# Reading a minibinder interface on mannitol enzyme IIA

A loop histidine, with an arginine and a second histidine nearby, marks this site on the mannitol-specific phosphotransferase enzyme IIA component. Facing it is a 65-residue minibinder with two helices.

Target sequence: MSKVLNENNIFLGLDSVSKEEAITLAGRKLVENGYVKEEYIPAMLEREKVMTTYMGMGVAIPHGVNEAKKEILSSGIVILQFPNGIDFDGEKAYLLIGIAGVGDEHLEILSNIAVVLDDDLTERLKNSNDKQAFMEAFAN

Starting binder: ETLEELERRIDRIENRFASVVRSLRRHYRENPKGFSREQLERFIAFMRQDTEMEIESARREFAAQ

In silico complex, binder last:
Amino acid sequence: MSKVLNENNIFLGLDSVSKEEAITLAGRKLVENGYVKEEYIPAMLEREKVMTTYMGMGVAIPHGVNEAKKEILSSGIVILQFPNGIDFDGEKAYLLIGIAGVGDEHLEILSNIAVVLDDDLTERLKNSNDKQAFMEAFAN
Amino acid sequence: ETLEELERRIDRIENRFASVVRSLRRHYRENPKGFSREQLERFIAFMRQDTEMEIESARREFAAQ
């Protein structure tokens, strides 16, 4: 249901921090938007340790381990833009898309993100100061 | 939950994953300017890992009942 992105889900111009701090921040924004309980944040850090959520194209998709699905209140995403990048073990992520998916919506959200992204889009969005550009890119 | 119910639940999880992968592969074939084959396989690997974790969670719940 949170397939429609709005200004409250988009955080631009963030300073580079550690991978763990960036994932924690994405989780806090998911909490602030009412998508997850605070207990979801450590689960997101656990998930990154299992296998990185850096997916290529300058994008990471932090989300929690399956056991933490009970901490999800409703489906939604947040987008955090780090113009100077976050180091994901040697790769730079300029966009972190924090994901909360209820039930079957999790894979659907991942698939919808996948079909939108490419290197050209990430390059444009990492330099954008306009939340509208993000909303237009992920509106579909 | 019975063993048969667990197996059906796991089948549903696997079928959902297979369906999403088929849709994503179709999108890749129909939209070659979108993302590379390498990125397609990375997306699939993400989804596979999450699916395997869901199945493991289901088996652990069954074992703990």

All structures and changes in binding here are computed, not measured. Each mutant is built on the parent sequence, meaning the best design so far, and its mutations are dropped unless it improves on that parent.

## 1. Positions 24, 27, 33 and 50

The binder bearing phenylalanine in place of Leu24, tyrosine in place of His27, arginine in place of Lys33 and asparagine in place of Asp50 is predicted to stick far worse than the parent sequence. No reliable complex emerges, so the new contacts are unknown. Asp50 forms a salt bridge with target Arg47 and hydrogen bonds with target His63 and His106, making its lost charge a plausible but unisolated cause.

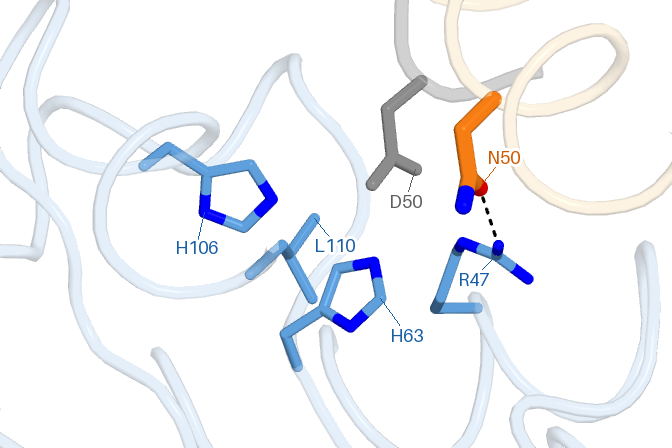
Asparagine (orange) in place of Asp50 (gray), with target Arg47, His63 and His106 (blue). These views use one predicted model apiece and draw its polar contacts as dashes; a bond that most other predictions lack is treated as absent in the text.

## 2. Position 39

With the parent sequence as the baseline, lysine in place of Gln39 leaves predicted affinity about level. Lysine keeps the contact with target Met57 and adds hydrogen bonds to the backbone of target Ala114 and Leu117. The cost of desolvating its charge may cancel that gain.

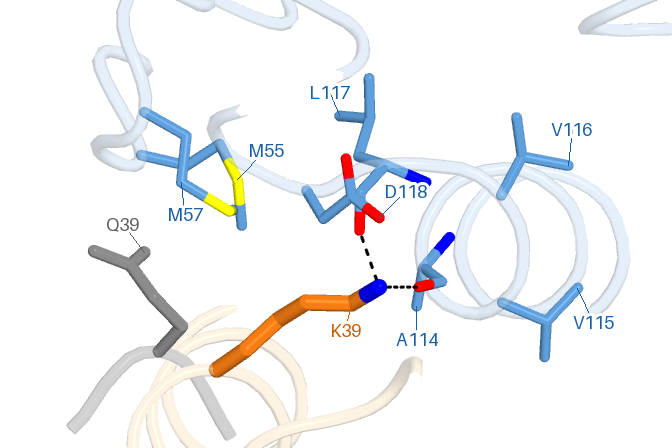
Lysine in place of Gln39, with target Met57, Ala114 and Leu117.

## 3. Position 16

In the mutant with glutamine in place of Arg16, modelled binding is about as strong as in the parent sequence. A salt bridge to target Asp104 gives way to a hydrogen bond with that residue's backbone and contact with target Leu107, so the charge pair seems replaceable.

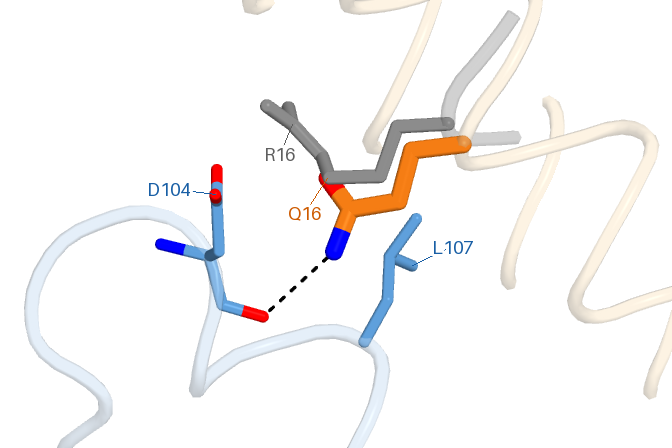
Glutamine in place of Arg16, with target Asp104 and Leu107.

## 4. Position 46

With tryptophan in place of Phe46, the binder is expected to hold the target less tightly. Phenylalanine lies along the target loop from Thr52 to Met55. Tryptophan covers similar ground and hydrogen-bonds to the backbone of target Thr52, but binder Arg42 loses touch with target Met55. The larger ring may crowd this loop.

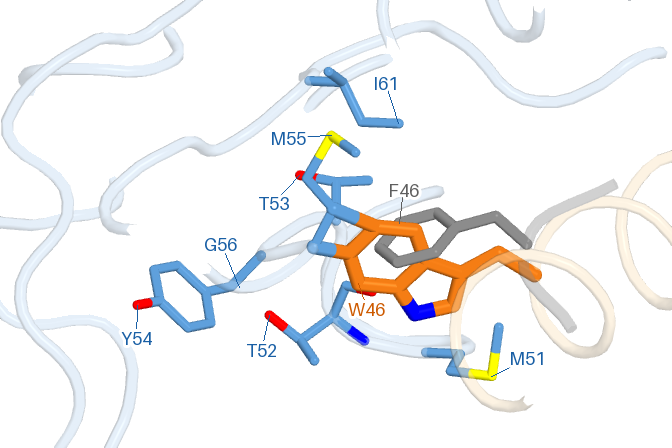
Tryptophan in place of Phe46, with target Met51 through Gly56 and Ile61.

## 5. Position 24

Applied to the parent sequence, arginine in place of Leu24 is predicted to disfavor binding. Leucine rests against target Ala114, whereas arginine hydrogen-bonds to the backbone of target Ala114, Val115 and Leu117. The binder shifts, separating its Arg16 from target Asp104 and its His27 from target Val115. The new contacts apparently fail to repay that rearrangement.

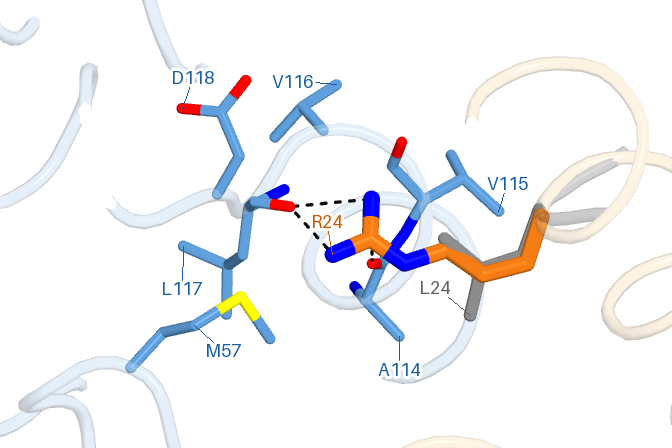
Arginine in place of Leu24, with the old binder overlaid on the new pose beside target Ala114, Val115 and Leu117.

## 6. Position 33

For arginine in place of Lys33, the computed binding verdict is neutral. This loop lysine only grazes target Asp118, and arginine finds no lasting partner. That suggests the first mutant's trouble comes from its other mutations.

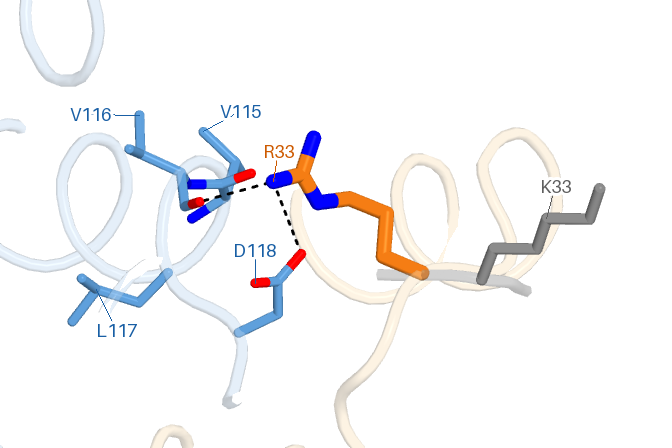
Arginine in place of Lys33, with target Val115 through Asp118.

## 7. Position 46

The binder bearing asparagine in place of Phe46 is predicted to stick far better, and it becomes the parent sequence. The ring's broad contact with the loop gives way to hydrogen bonds with target Arg47 and the backbone of target Thr52, while contact with target Met55 survives.

Binder Gln39 and Arg42 also gain hydrogen bonds to the backbone of target Gly56 and Tyr54, respectively. A compact amide probably satisfies polar groups that a ring covers and lets the helix settle against the loop. Tryptophan also bonds to target Thr52, so that bond alone is unlikely to be the explanation.

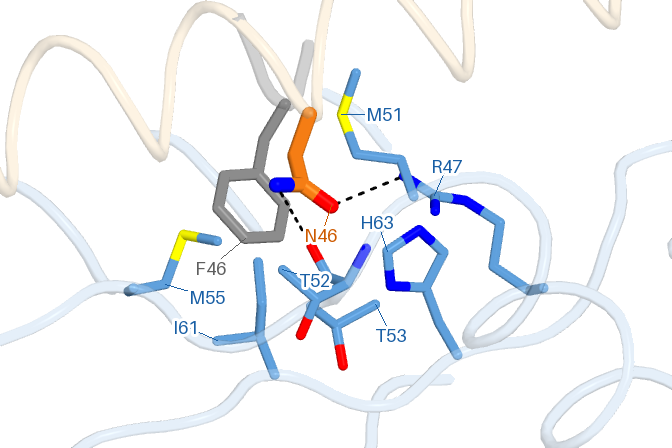
Asparagine in place of Phe46, with target Arg47, Thr52 and Met55.

## 8. Positions 46, 47, 49 and 57

Against the parent sequence, glutamine in place of Asn46, tyrosine in place of Met47, methionine in place of Gln49 and glycine in place of Ser57 sharply lower predicted affinity. Glutamine keeps asparagine's hydrogen bonds, yet binder Gln39 and Arg42 lose theirs to the target loop. Tyrosine adds bonds to the backbone of target Leu110 and Ser111, while glycine gives up those to target Asn66 and Glu67. Added bulk or a helix loosened by glycine could be responsible.

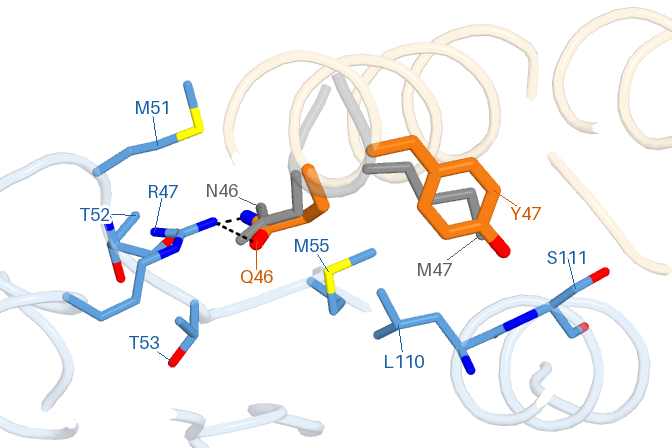
Glutamine in place of Asn46 and tyrosine in place of Met47, with target Arg47, Thr52, Leu110 and Ser111.

## 9. Positions 36, 42, 43 and 45

In the mutant with threonine in place of Ser36, proline in place of Arg42, leucine in place of Phe43 and valine in place of Ala45, modelled binding is weaker. Proline removes a salt bridge to target Glu91 and a hydrogen bond to the backbone of target Tyr54, and it may distort the helix. Leucine keeps target Met55 and Ala114 but no longer reaches target Ile61, Ile113 or Leu117. The individual effects cannot be separated.

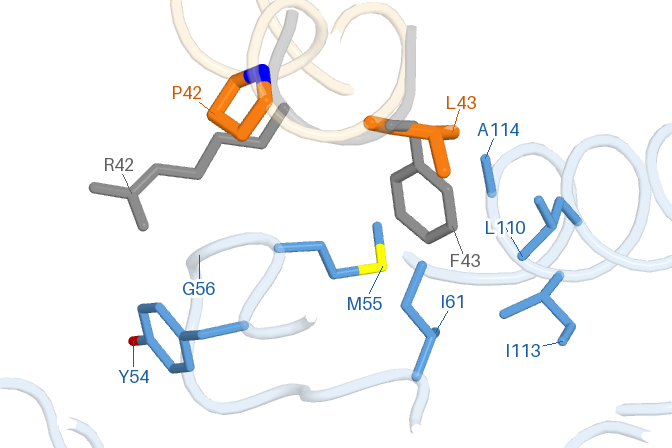
Leucine in place of Phe43 and proline in place of Arg42, with target Tyr54, Met55 and Ala114.

## 10. Positions 27, 42, 45 and 46

With glutamine in place of His27, methionine in place of Arg42, tyrosine in place of Ala45 and glycine in place of Asn46, the binder is expected to hold far less tightly. Glycine loses the hydrogen bonds to target Arg47 and Thr52, methionine loses the links to target Tyr54 and Glu91, and glutamine only brushes target Val115. Dismantling the polar network is a likely cause, though no single mutation can be blamed.

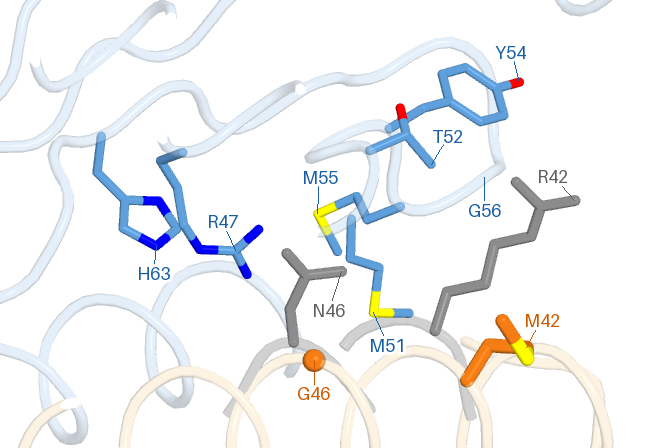
Glycine in place of Asn46 and methionine in place of Arg42, with target Arg47, Thr52 and Tyr54.

## 11. Position 47

Applied to the parent sequence, tryptophan in place of Met47 is predicted to strongly disfavor binding. Both side chains lie against target Leu107, Leu110 and Ser111, but binder Arg42 now loses its hold on target Tyr54. A rigid indole may prop the surfaces apart where flexible methionine fits, which would also agree with the tyrosine-containing mutant 8.

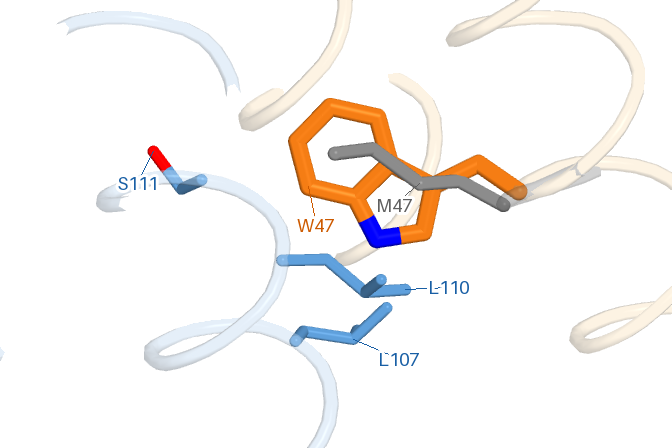
Tryptophan in place of Met47, with target Leu107, Leu110 and Ser111.

## 12. Positions 46, 47, 50 and 54

For aspartate in place of Asn46, valine in place of Met47, serine in place of Asp50 and tyrosine in place of Glu54, the computed binding verdict is strongly unfavorable. The new aspartate pairs with target Arg47 but lacks the bond to target Thr52. Serine scarcely reaches target His63 and His106, and valine retains only target Leu110. Tyrosine's added contacts with target His106 and Leu107 seem unable to compensate.

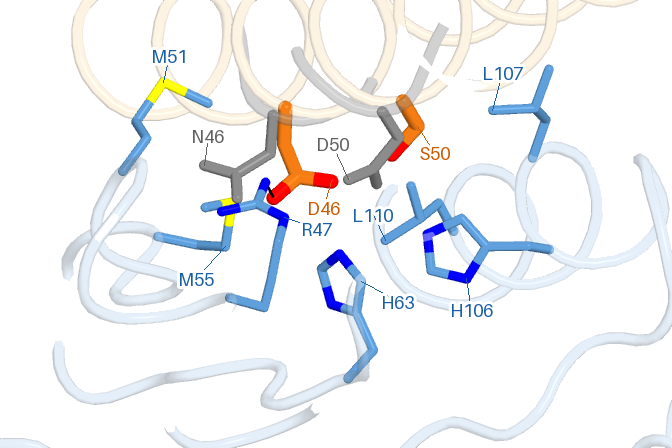
Aspartate in place of Asn46 and serine in place of Asp50, with target Arg47, His63 and His106.

## 13. Position 39

The binder bearing phenylalanine in place of Gln39 is predicted to stick about as well as the parent sequence. The ring adds nonpolar contact with target Ala114 and Leu117 while giving up the hydrogen bond to the backbone of target Gly56. It looks like an even trade.

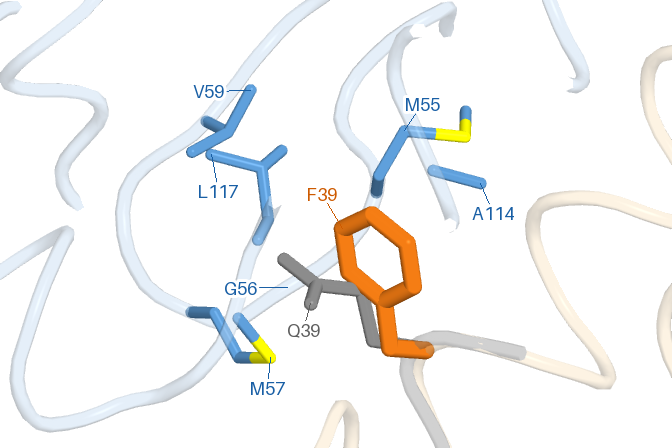
Phenylalanine in place of Gln39, with target Gly56, Met57, Ala114 and Leu117.

## 14. Positions 17, 42, 54 and 60

With the parent sequence as the baseline, histidine in place of Phe17, phenylalanine in place of Arg42, proline in place of Glu54 and asparagine in place of Arg60 greatly lower predicted affinity. Removing the arginines breaks salt bridges to target Glu91 and Glu67. Proline still touches target Asn66 but may kink the helix, so lost charge pairs and a damaged fold are both candidates.

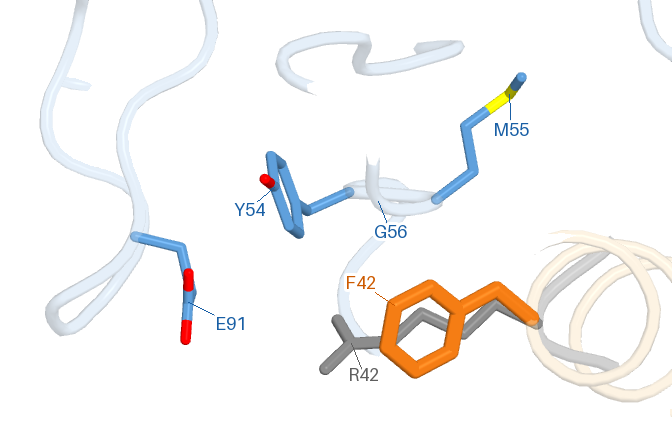
Phenylalanine in place of Arg42, with target Tyr54, Met55 and Glu91.

## 15. Position 33

In the mutant with glycine in place of Lys33, modelled binding roughly matches the parent sequence. Lysine has no persistent target partner here, and glycine only skims target Asp118. As with arginine earlier, the side chain seems to matter little.

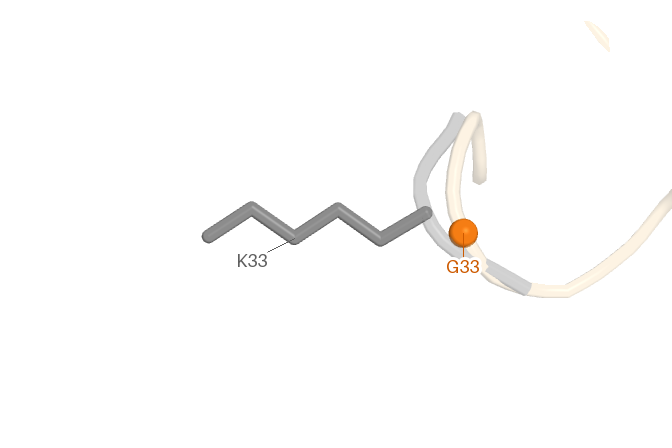
Glycine in place of Lys33, with no target residue near enough to draw.

## 16. Positions 2, 20, 34 and 39

With serine in place of Thr2, alanine in place of Val20, serine in place of Gly34 and aspartate in place of Gln39, the binder is expected to hold about as tightly as before. Aspartate keeps target Met57 but loses target Met55 and Gly56. Binder Ser34 gains contact with target Asp118 and a backbone hydrogen bond with target Asp119, perhaps offsetting that loss. Positions 2 and 20 make little or no contact.

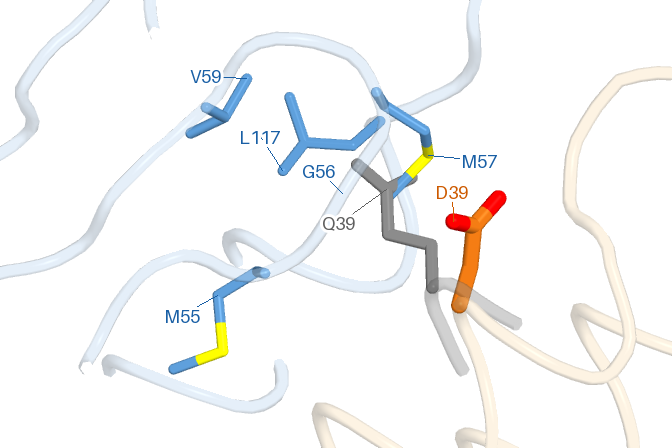
Aspartate in place of Gln39, with target Met55, Gly56 and Met57.

## 17. Positions 16, 35, 39 and 57

Applied together, histidine in place of Arg16, methionine in place of Phe35, phenylalanine in place of Gln39 and threonine in place of Ser57 are predicted to favor binding, and all join the parent sequence. Histidine trades the salt bridge with target Asp104 for a hydrogen bond to target Glu108 and contact with target Leu107. Methionine settles against target Ala114, which the old ring only grazes. Phenylalanine spans target Met55 to Met57 and Leu117, and threonine keeps the bond to target Asn66 but not Glu67.

Phe39 alone is neutral in mutant 13, so the gain presumably needs at least one of the other mutations.

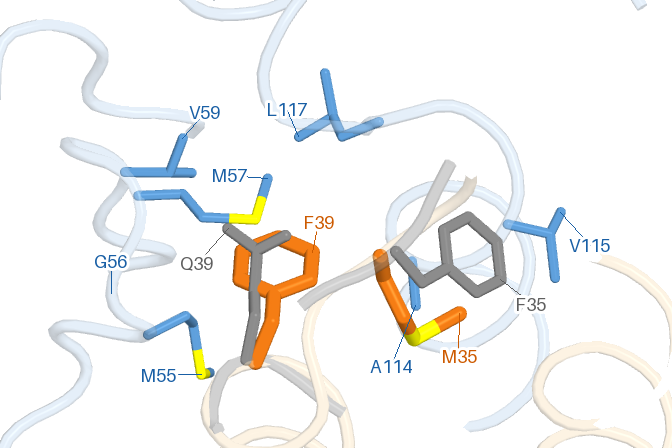
Phenylalanine in place of Gln39 and methionine in place of Phe35, with target Met55, Met57, Ala114 and Leu117.

## 18. Position 43

For isoleucine in place of Phe43, the computed binding verdict is favorable, and the mutation is kept. Isoleucine retains target Met55 and Leu110 while releasing target Ile61, Ile113 and Ala114. Meanwhile binder Phe39 reaches target Ala114, binder Ser36 meets target Met57, and binder Met35 forms a backbone hydrogen bond with target Leu117. The smaller side chain may let its neighbors seat better in this background. Leucine here accompanies a loss in mutant 9, but alongside a proline and other changes.

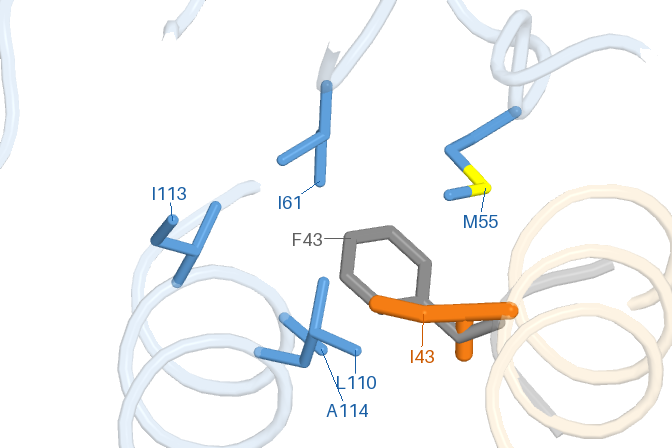
Isoleucine in place of Phe43, with target Met55, Leu110 and Ala114.

## What this target wants from a binder

Mutant 18 is the best design overall, with a confidently modelled interface and far better predicted binding than the start. It carries His16, Met35, Phe39, Ile43, Asn46 and Thr57.

Final binder: ETLEELERRIDRIENHFASVVRSLRRHYRENPKGMSREFLERIIANMRQDTEMEIETARREFAAQ

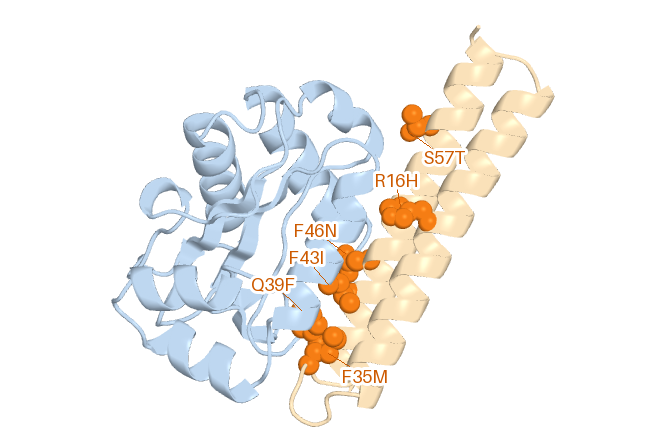
The final complex, with the target pale blue, the binder pale orange and side chains that differ from the start as orange spheres.

The predictions favor a polar center on the binder's second helix. The clearest preference is for a small amide at position 46, bonding to target Arg47 and the backbone of target Thr52. They also favor keeping Asp50 against target Arg47, His63 and His106, and Arg42 against target Tyr54 and Glu91, although that evidence comes from combined mutations.

Around this center, the predictions favor moderately sized nonpolar side chains: methionine at 47 against target Leu107 and Leu110, and isoleucine at 43 against target Met55 and Leu110. Binder His16, Met35, Phe39 and Thr57 are supported as a group, while positions 33 and 39 tolerate varied chemistry.

The predictions argue against large rings at binder positions 46 and 47, arginine at 24 and, less certainly, proline in the second helix. An added hydrogen bond is best judged by what happens to the contacts around it.